Side-chain changes in a minibinder modelled against an RNase II-type exonuclease

The target is an Acidobacteriota protein annotated as containing the C-terminal S1 domain of an RNase II-type exonuclease; the sequence used may be only one domain. The site is a largely helical surface on which nonpolar side chains lie among charged ones. The binder has 73 residues, arranged as two helices joined by a loop.

Target sequence: MVQRLVKAVIGNAESPYTAAELDAIASQANLQERASRKVERKMRKIVAATVMQRHVGETFQGIVTGDTSAGVYARILRPPVDGRIVRGEQRLDVGDKVTLRLLSANPNNGFIDFAVGK

Starting binder sequence: SFSEEDIKIIRNFFRLFIESVEEFEKSFKKEAKKSKGFSPKVRKELEKIAERALIKLFMRQLKLFIELIESLQ

This is the structural model for those sequences.
């Protein structure tokens, strides 16, 4: 939407904004959208950890979703929840299907920790 | 009906949401200072963009609250 407005204004000599002003408006719109999504992600992690507290010790089917310097991450299917694999994560690749045991869930920080295995 | 534990979870949800909205507000004020070199008309447009983003945040909070309530029932 904002990019279409920039094209229209550049093609119209009667634009009320300079190109620099249009770029600032577009940049601010993008920044605010990312900030809104960041807050939503934070709150969703807390809700997920709250839900999962009662399921500590249970086993879930999941898929490895990330392998970074910060750790190995997975998503379980039901409920759809993301967490970190903190035990048994060696030799896992993104996309691998894994059986995960829920070790802990902390609503105060949104951390959900799994171990590979039953 | 909600247990005492459920009420505690709901209270914690809103406490954390309020903190997140306050962080959003601080981030907006910081970015607004960077725009002081632009005309008042441009600054007003940037404020409208921030207001729309805050409304979207509130609407998404309502969706998350419904999800939380459903997960407690």
């Amino acid at each position: 939407m904002v990019q279409r407005l920039v094209k229209a204004v550049i093609g119209n000599a009667e634009s009320p904004y300079t190109a620099a002003e249009l770029d600032a408006i577009a940049s601010q719109a993008n920044l605010q959208e990312r900030a809104s999504r960041k807050v939503e992600r934070k709150m969703r992690k807390i809700v997920a950890a709250t839900v999962m507290q009662r399921h500590v010790g249970e086993t879930f089917q999941g898929i490895v979703t990330g392998d970074t310097s910060a750790g190995v991450y997975a998503r379980i299917l039901r409920p759809p929840v993301d967490g970190r694999i903190v035990r048994g994560e060696q030799r896992l690749d993104v996309g691998d299907k894994v059986t995960l045991r829920l070790l802990s869930a902390n609503p105060n920080n949104g951390f959900i920790d799994f171990a590979v295995g039953k | 009906s909600f247990s005492e534990e459920d009420i505690k979870i709901i209270r914690n949800f809103f406490r954390l949401f309020i903190e997140s909205v306050e962080e959003f507000e601080k981030s907006f004020k910081k970015e607004a200072k960077k725009s002081k070199g632009f005309s008042p008309k441009v600054r007003k447009e940037l404020e409208k963009i921030a207001e729309r983003a805050l409304i979207k945040l509130f609407m998404r909070q309502l969706k998350l609250f419904i999800e939380l309530i459903e997960s407690l029932q």

Nothing here is measured in the laboratory: all structures are predicted, and each effect is judged from the modelled interface. Every variant is made from, and compared with, the best design so far, called the reference, which is initially the starting binder. All changes are in the binder.

1. The change p.Lys56His replaces a second-helix lysine that forms a salt bridge with target Glu33. The variant is predicted to be tolerated, scoring level with the reference, which is kept. His56 finds no steady partner, and binder Ile49 loses contact with target Gln28. The salt bridge therefore appears dispensable in this setting.

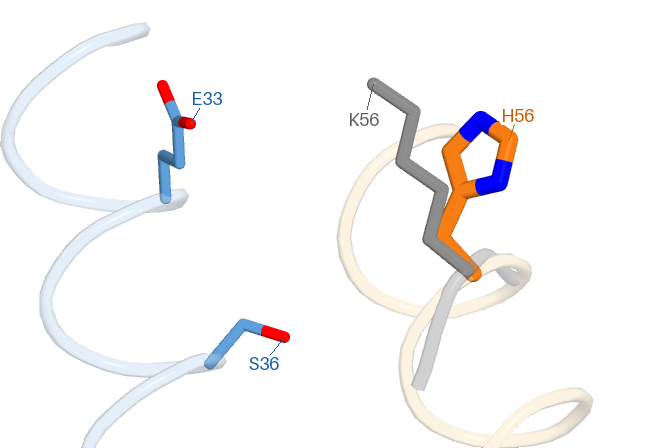
The site of p.Lys56His, with the old side chain in gray, the new one in orange, and target Glu33 and Ser36 in blue. Each close-up shows one of several predicted models, with close polar atoms joined by dashes; the text counts only contacts that most of the models share.

2. Further along that helix, p.Glu67Lys reverses the charge of a residue that only grazes target Arg44. The prediction is essentially unchanged, and the reference stands. Lys67 rests against target Val47, presumably through the nonpolar part of its chain, but this brings no evident gain.

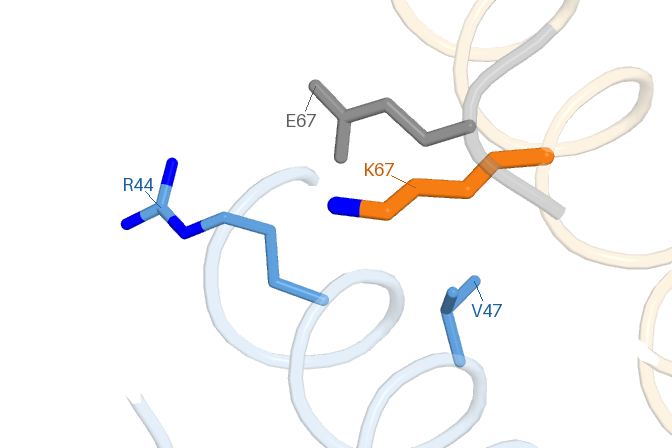
The change p.Glu67Lys beside target Arg44 and Val47.

3. Two first-helix changes are combined: p.Phe13Leu, where the ring lies against target Met43, and p.Glu31Leu, where the glutamate touches target Leu31. The pair comes out behind in the prediction and is dropped. The binder cannot be placed with confidence, so no contacts explain the result, and neither change can be blamed individually.

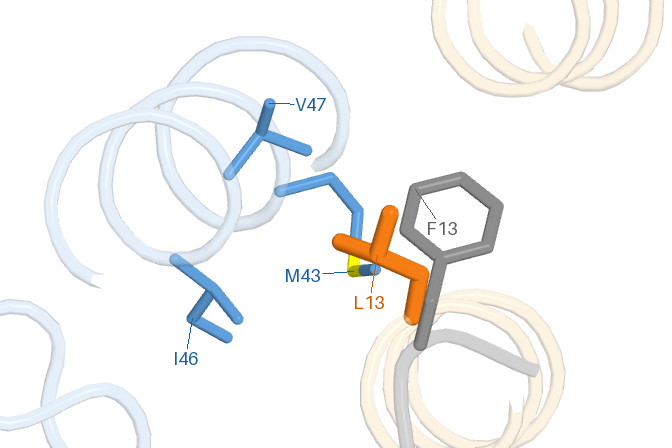
The change p.Phe13Leu, overlaid on the earlier pose, with target Met43, Ile46 and Val47.

4. In this variant, p.Phe13Trp enlarges the ring on target Met43, while p.Leu72Gln makes polar a residue near the C terminus that brushes target Arg54. It scores far below the reference and yields no dependable pose. Tryptophan may be too bulky here, although the glutamine could also be responsible.

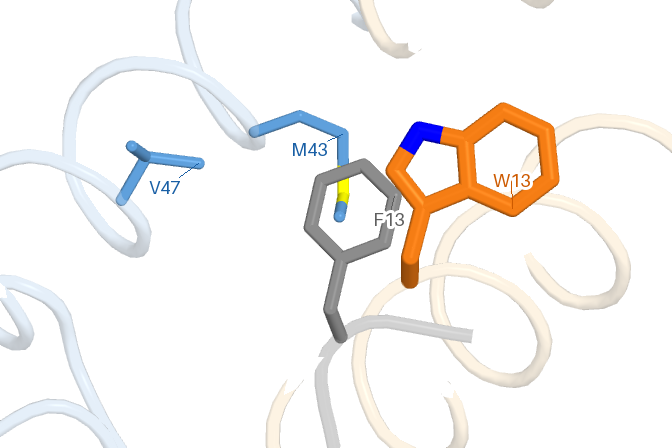
The change p.Phe13Trp, overlaid on the earlier pose, with target Met43 and Val47.

5. Leucine replaces two charged residues in p.Glu23Leu and p.Lys56Leu. Binder Glu23 has no persistent target contact, whereas Lys56 pairs with target Glu33. The combination is predicted to be damaging, and its placement is uncertain. Since variant 1 gives up the same salt bridge without penalty, that loss alone is an unlikely explanation.

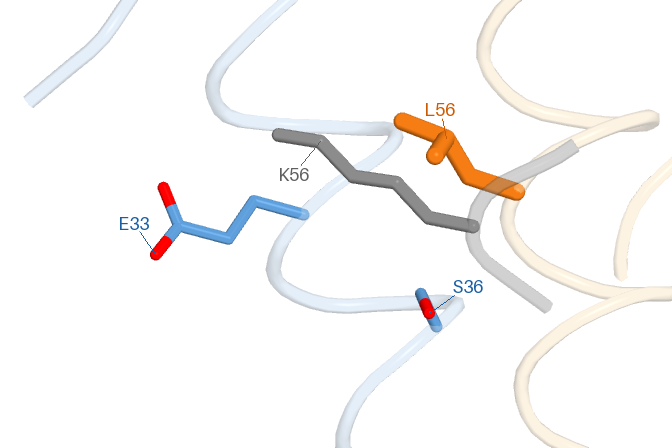
The change p.Lys56Leu near target Glu33 and Ser36.

6. The change p.Arg60Lys conserves a positive charge in the second helix. The arginine forms salt bridges with target Glu33 and Glu40 and a hydrogen bond with target Ser36, and lies close to the like charge of target Arg37. The variant draws level in the prediction, leaving the reference in place. Lys60 retains only the packing and salt bridge with Glu40, suggesting that this is the part of the network that matters.

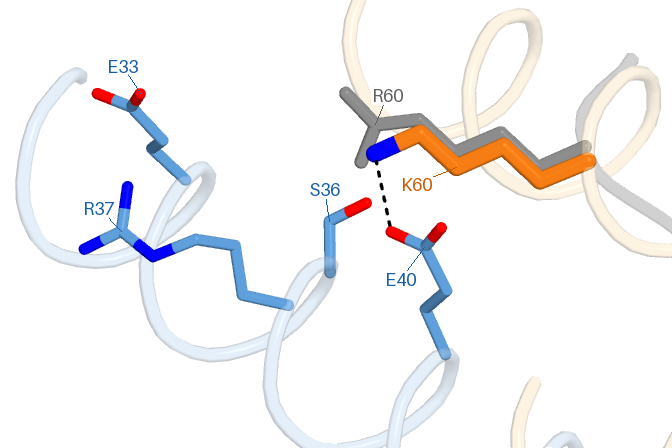
The change p.Arg60Lys among target Glu33, Ser36, Arg37 and Glu40.

7. Here p.Phe13Thr puts a small polar residue in place of the ring on target Met43, and p.Val42Ile lengthens a second-helix side chain touching target Tyr17 and Glu21. The variant scores below the reference, with no reliable arrangement to inspect. Threonine offers less nonpolar surface and favors helices less, but its effect cannot be separated from that of the isoleucine.

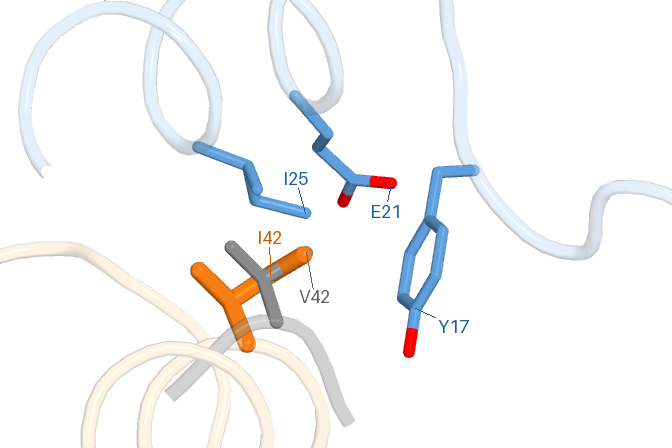
The change p.Val42Ile beside target Tyr17, Glu21 and Ile25.

8. The changes p.Ser20Ile and p.Glu23Tyr add bulk on neighboring turns of the first helix. Binder Ser20 touches target Val39, while Glu23 has no regular partner. Together they come out behind in the prediction and are discarded. Crowding is conceivable, but the pose is too uncertain to show a cause.

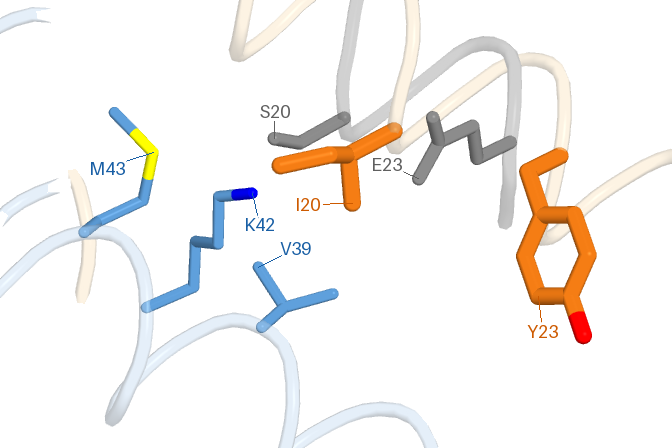
The changes p.Ser20Ile and p.Glu23Tyr with target Val39, Lys42 and Met43.

9. The single change p.Phe24Leu removes a first-helix ring that rests on target Gln32. It is predicted to be advantageous, and the variant becomes the reference. Leu24 settles against target Ala35 and Val39, a nonpolar patch that probably suits its compact, branched shape. Binder Phe28 takes over the packing on Gln32, and the backbone of binder Ala50 hydrogen-bonds to the same glutamine. Binder Asp6 gains a salt bridge with target Arg54, while binder Arg60 loses its bond to target Ser36.

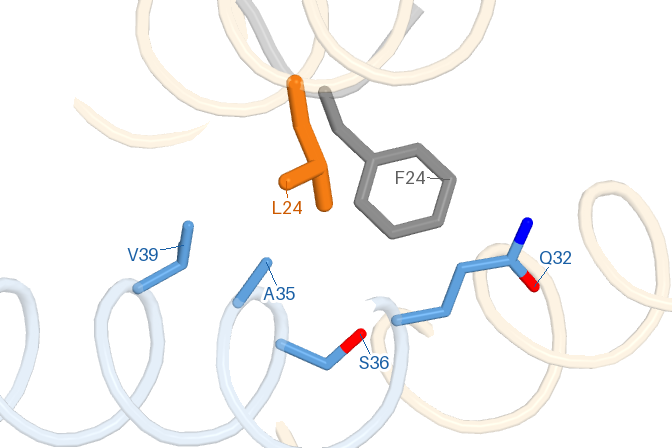
The change p.Phe24Leu with target Gln32, Ala35, Ser36 and Val39.

10. Two second-helix residues grow in p.Ala53Ile and p.Leu64Tyr. The alanine scarcely reaches target Gln32 and Ser36; the leucine lies against target Met43, Arg44 and Val47. This variant scores far above the reference and replaces it. The binder shifts, with Ile53 packing on target Gln32 and Glu33. Tyr64 covers target Arg44, Val47 and Ala48 and hydrogen-bonds to the backbone of target Pro80. Binder Glu23 also pairs with target Lys42, and binder Phe13 leaves Met43. Fuller packing at both changed positions plausibly explains the gain, though their shares are unknown.

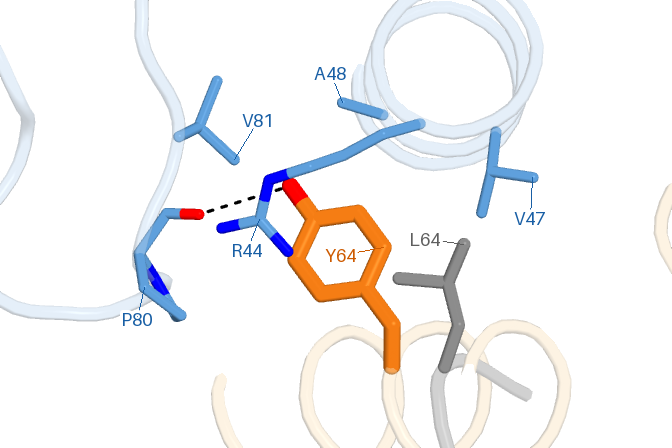
The change p.Leu64Tyr with target Arg44, Val47, Ala48, Pro80 and Val81, the old binder overlaid on the new pose.

11. The change p.Phe28Leu shrinks the residue on target Gln32, and p.Tyr64Phe removes the hydroxyl bonded to the backbone of target Pro80. The pair is predicted to be damaging and is not retained. Both new side chains keep their packing partners, but the hydrogen bond disappears, and binder Glu67 and Leu68 lose contact with Pro80. The hydroxyl may help position this end of the helix, although the smaller residue at binder position 28 could also contribute.

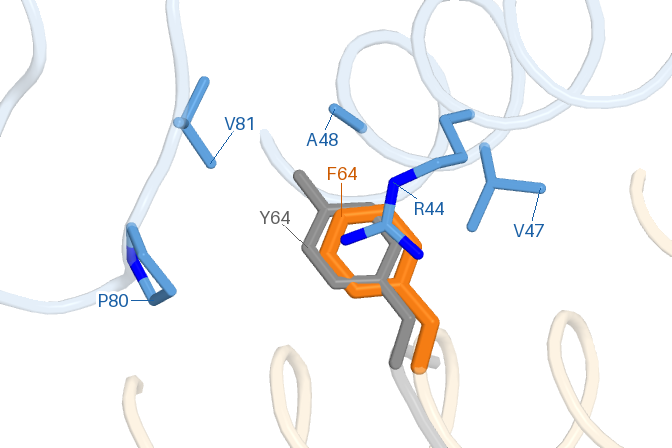
The change p.Tyr64Phe beside target Arg44, Val47, Ala48, Pro80 and Val81.

12. Lysines enter through p.Glu5Lys, at a first-helix residue salt-bridged to target Arg54, and p.Ile49Lys, at a second-helix residue touching target Ala29. The prediction shows no clear difference, so the reference remains. Lys5 makes only marginal contact with Arg54, while Lys49 lies along target Ile25. The salt bridge seems unnecessary, and lysine's methylene groups may stand in for isoleucine.

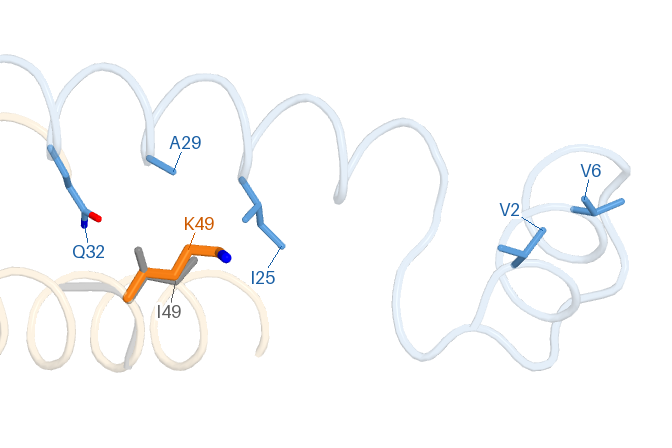
The change p.Ile49Lys with target Ile25, Ala29 and Gln32.

13. With p.Leu24Met, an unbranched side chain replaces the leucine, which now contacts target Ala35, Ser36 and Val39. The variant comes out behind in the prediction. Met24 keeps Ser36 and Val39 but misses Ala35, and binder Gln61 loses target Glu40. As phenylalanine also fares worse than leucine, shape appears to matter here beyond nonpolar character.

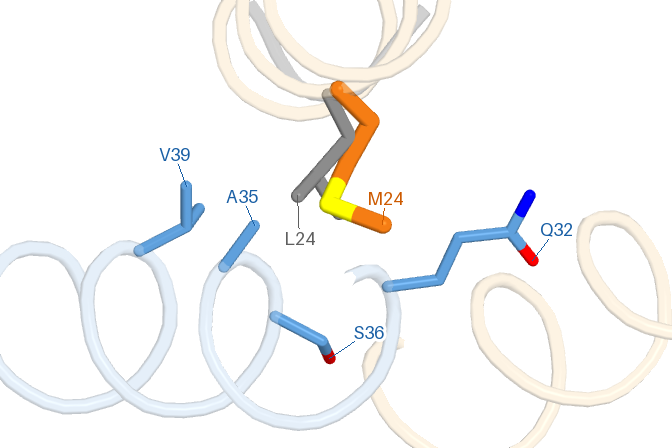
The change p.Leu24Met with target Gln32, Ala35, Ser36 and Val39.

14. The change p.Leu16Lys charges a first-helix residue lying on target Met43 and Ile46, while p.Tyr64Gly removes the side chain spanning target Arg44, Val47, Ala48 and Pro80. The variant scores far below the reference. Lys16 keeps the leucine's partners and reaches target Asn108, but Gly64 hardly meets Val47, and binder Ser20 and Leu57 leave Met43. Lost packing, glycine's tendency to weaken helices and a charge against nonpolar surface may all contribute.

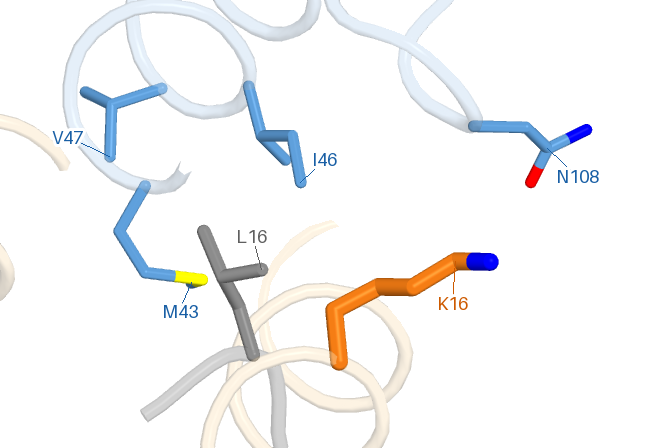
The change p.Leu16Lys with target Met43, Ile46, Val47 and Asn108.

15. Next, p.Glu23Leu is paired with p.Lys41Glu. Binder Glu23 now touches target Val39 and pairs with target Lys42; binder Lys41, early in the second helix, contacts target Tyr17, the Pro16 backbone and, through a salt bridge, Glu21. The combination is predicted to be tolerated, without displacing the reference. Leu23 has no lasting contact, and Glu41 merely skims Tyr17. These polar interactions apparently add little, perhaps because water competes for them.

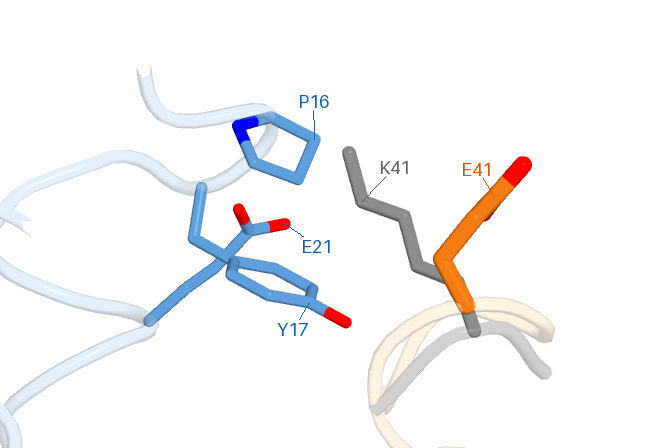
The change p.Lys41Glu near target Pro16, Tyr17 and Glu21.

16. Valine is introduced by p.Lys41Val, at the lysine contacting target Pro16, Tyr17 and Glu21, and by p.Tyr64Val, at the ring reaching from target Arg44 to Pro80. The variant comes out behind in the prediction. The binder moves: Val41 is almost clear of Tyr17, and Val64 touches target Met43 and Arg44 without reaching Ala48 or Pro80. Because variant 15 tolerates losing the lysine's contacts, the missing tyrosine is the likelier cause.

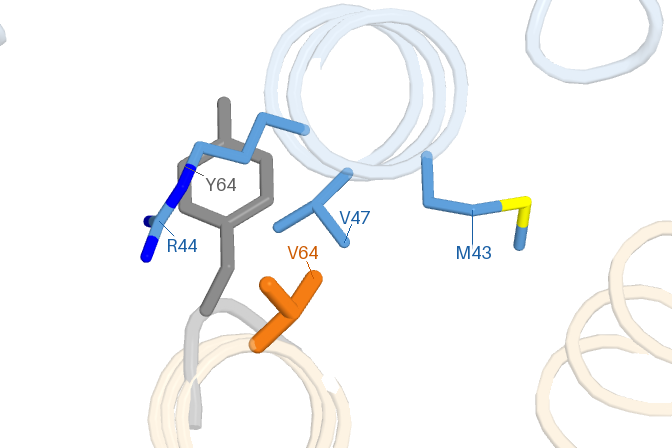
The change p.Tyr64Val with target Met43, Arg44 and Val47, the old binder overlaid on the new pose.

17. The changes p.Phe13Leu and p.Leu68Phe exchange side-chain types between the helices. Binder Phe13 now rests on target Val47, and binder Leu68 contacts target Val47, Ala48, Val51, Pro79 and Pro80. The variant scores above the reference and is carried forward. Leu13 touches Val47 and target Thr50, while Phe68 keeps its predecessor's partners and adds target Val81. Binder Phe2 gains target Val51 and Met52, and the backbone of binder Ser1 bonds to target Glu58, although the salt bridge from binder Glu23 is lost. The ring may fill this nonpolar hollow better, but neither change is isolated. The contrast with variant 3 suggests that the effect of Leu13 depends on its context.

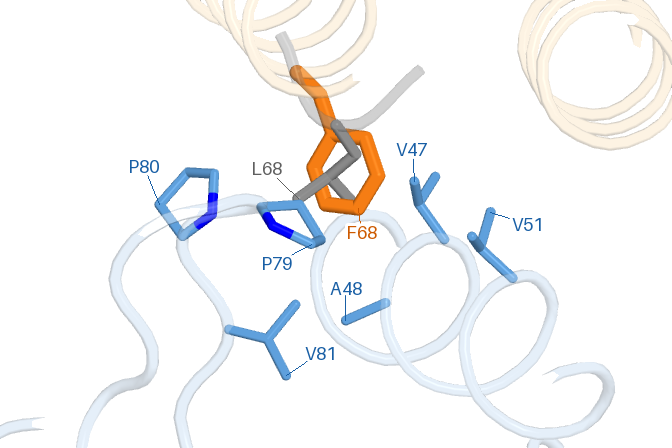
The change p.Leu68Phe among target Val47, Ala48, Val51, Pro79, Pro80 and Val81.

18. In the first helix, p.Ile9Trp enlarges a residue packed against target Arg54, and p.Leu24Val shortens the one on target Ala35 and Ser36. The pair is predicted to be damaging and is set aside. Trp9 lies on target Thr50 instead, Val24 only just reaches target Val39, and the bond from binder Ser1 to target Glu58 disappears. Valine is probably too short, though tryptophan may also disturb the N-terminal contacts.

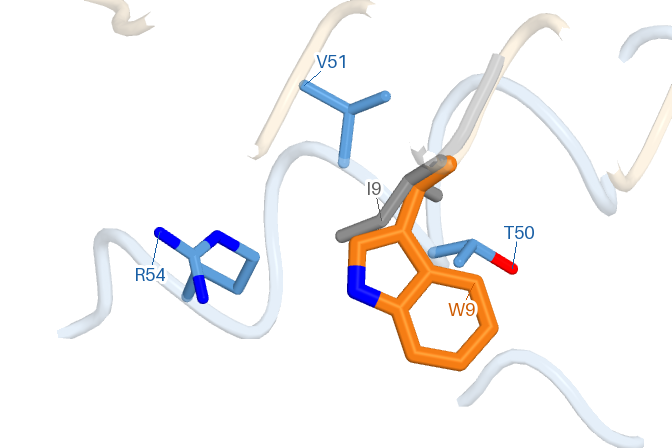
The change p.Ile9Trp with target Thr50, Val51 and Arg54.

19. The change p.Arg60Leu removes the charge from a residue that packs against target Arg37 and Glu40 and forms a salt bridge with the latter. The variant comes out far behind in the prediction. Leu60 still touches Glu40, but the salt bridge is gone, the binder shifts, and its Ser1 and Phe2 lose their contacts with target Glu58, Val51 and Met52. Given that lysine is tolerated on the starting design, a positive charge facing Glu40 seems to hold the pose.

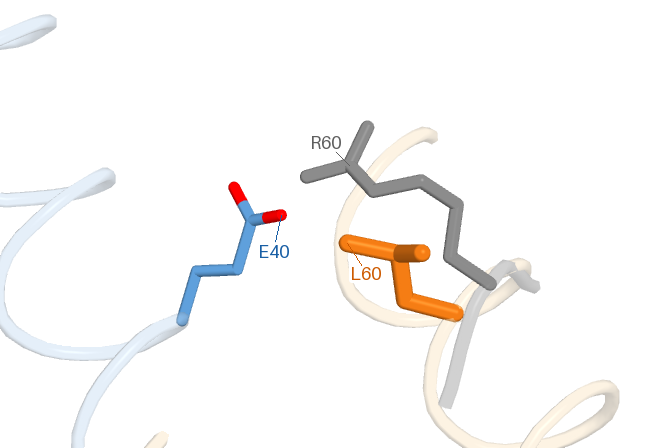
The change p.Arg60Leu beside target Glu40, the old binder overlaid on the new pose.

The best design overall is variant 17, which carries p.Phe13Leu, p.Phe24Leu, p.Ala53Ile, p.Leu64Tyr and p.Leu68Phe. It scores far above the starting binder, and its interface is predicted with confidence.

Final binder sequence: SFSEEDIKIIRNLFRLFIESVEELEKSFKKEAKKSKGFSPKVRKELEKIAERILIKLFMRQLKYFIEFIESLQ

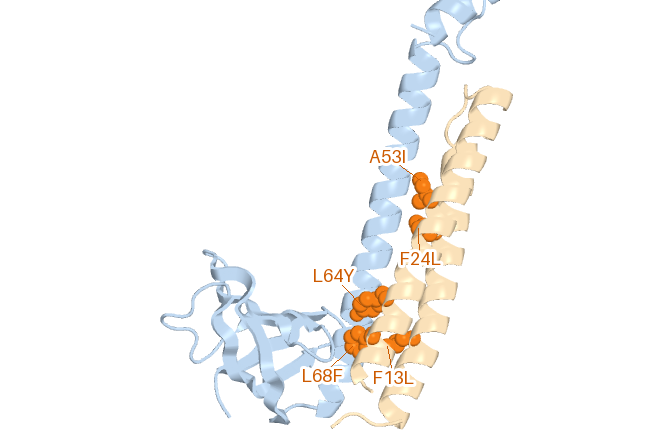
The final complex, with the target in pale blue, the binder in pale orange and the side chains that differ from the start as orange spheres.

The predictions favor a binder that covers the target's nonpolar stretch from Met43 through Val47 to Val51 and extends to the loop holding Pro79 and Pro80. Binder Leu13, Leu16, Phe17, Phe65 and Phe68 supply much of this packing, with Phe2 on target Val51 and Met52. Tyrosine is preferred at binder position 64, although it is always changed in combination, and its hydrogen bond in the final model goes to the backbone of target Arg44 rather than Pro80. Further along the site, the models favor leucine at binder position 24, against target Ala35 and Ser36, and the best design has isoleucine at position 53, against target Gln32 and Glu33. Binder position 60 appears to need a positive side chain facing target Glu40, whereas the salt bridges from binder positions 5, 23, 41 and 56 look expendable.

The predictions argue most directly against leucine at binder position 60 and against methionine or phenylalanine at position 24. Less certainly, because the evidence comes from paired changes, they also argue against small residues at position 64, valine at 24, lysine at 16, threonine at 13 and tryptophan at 9 or 13.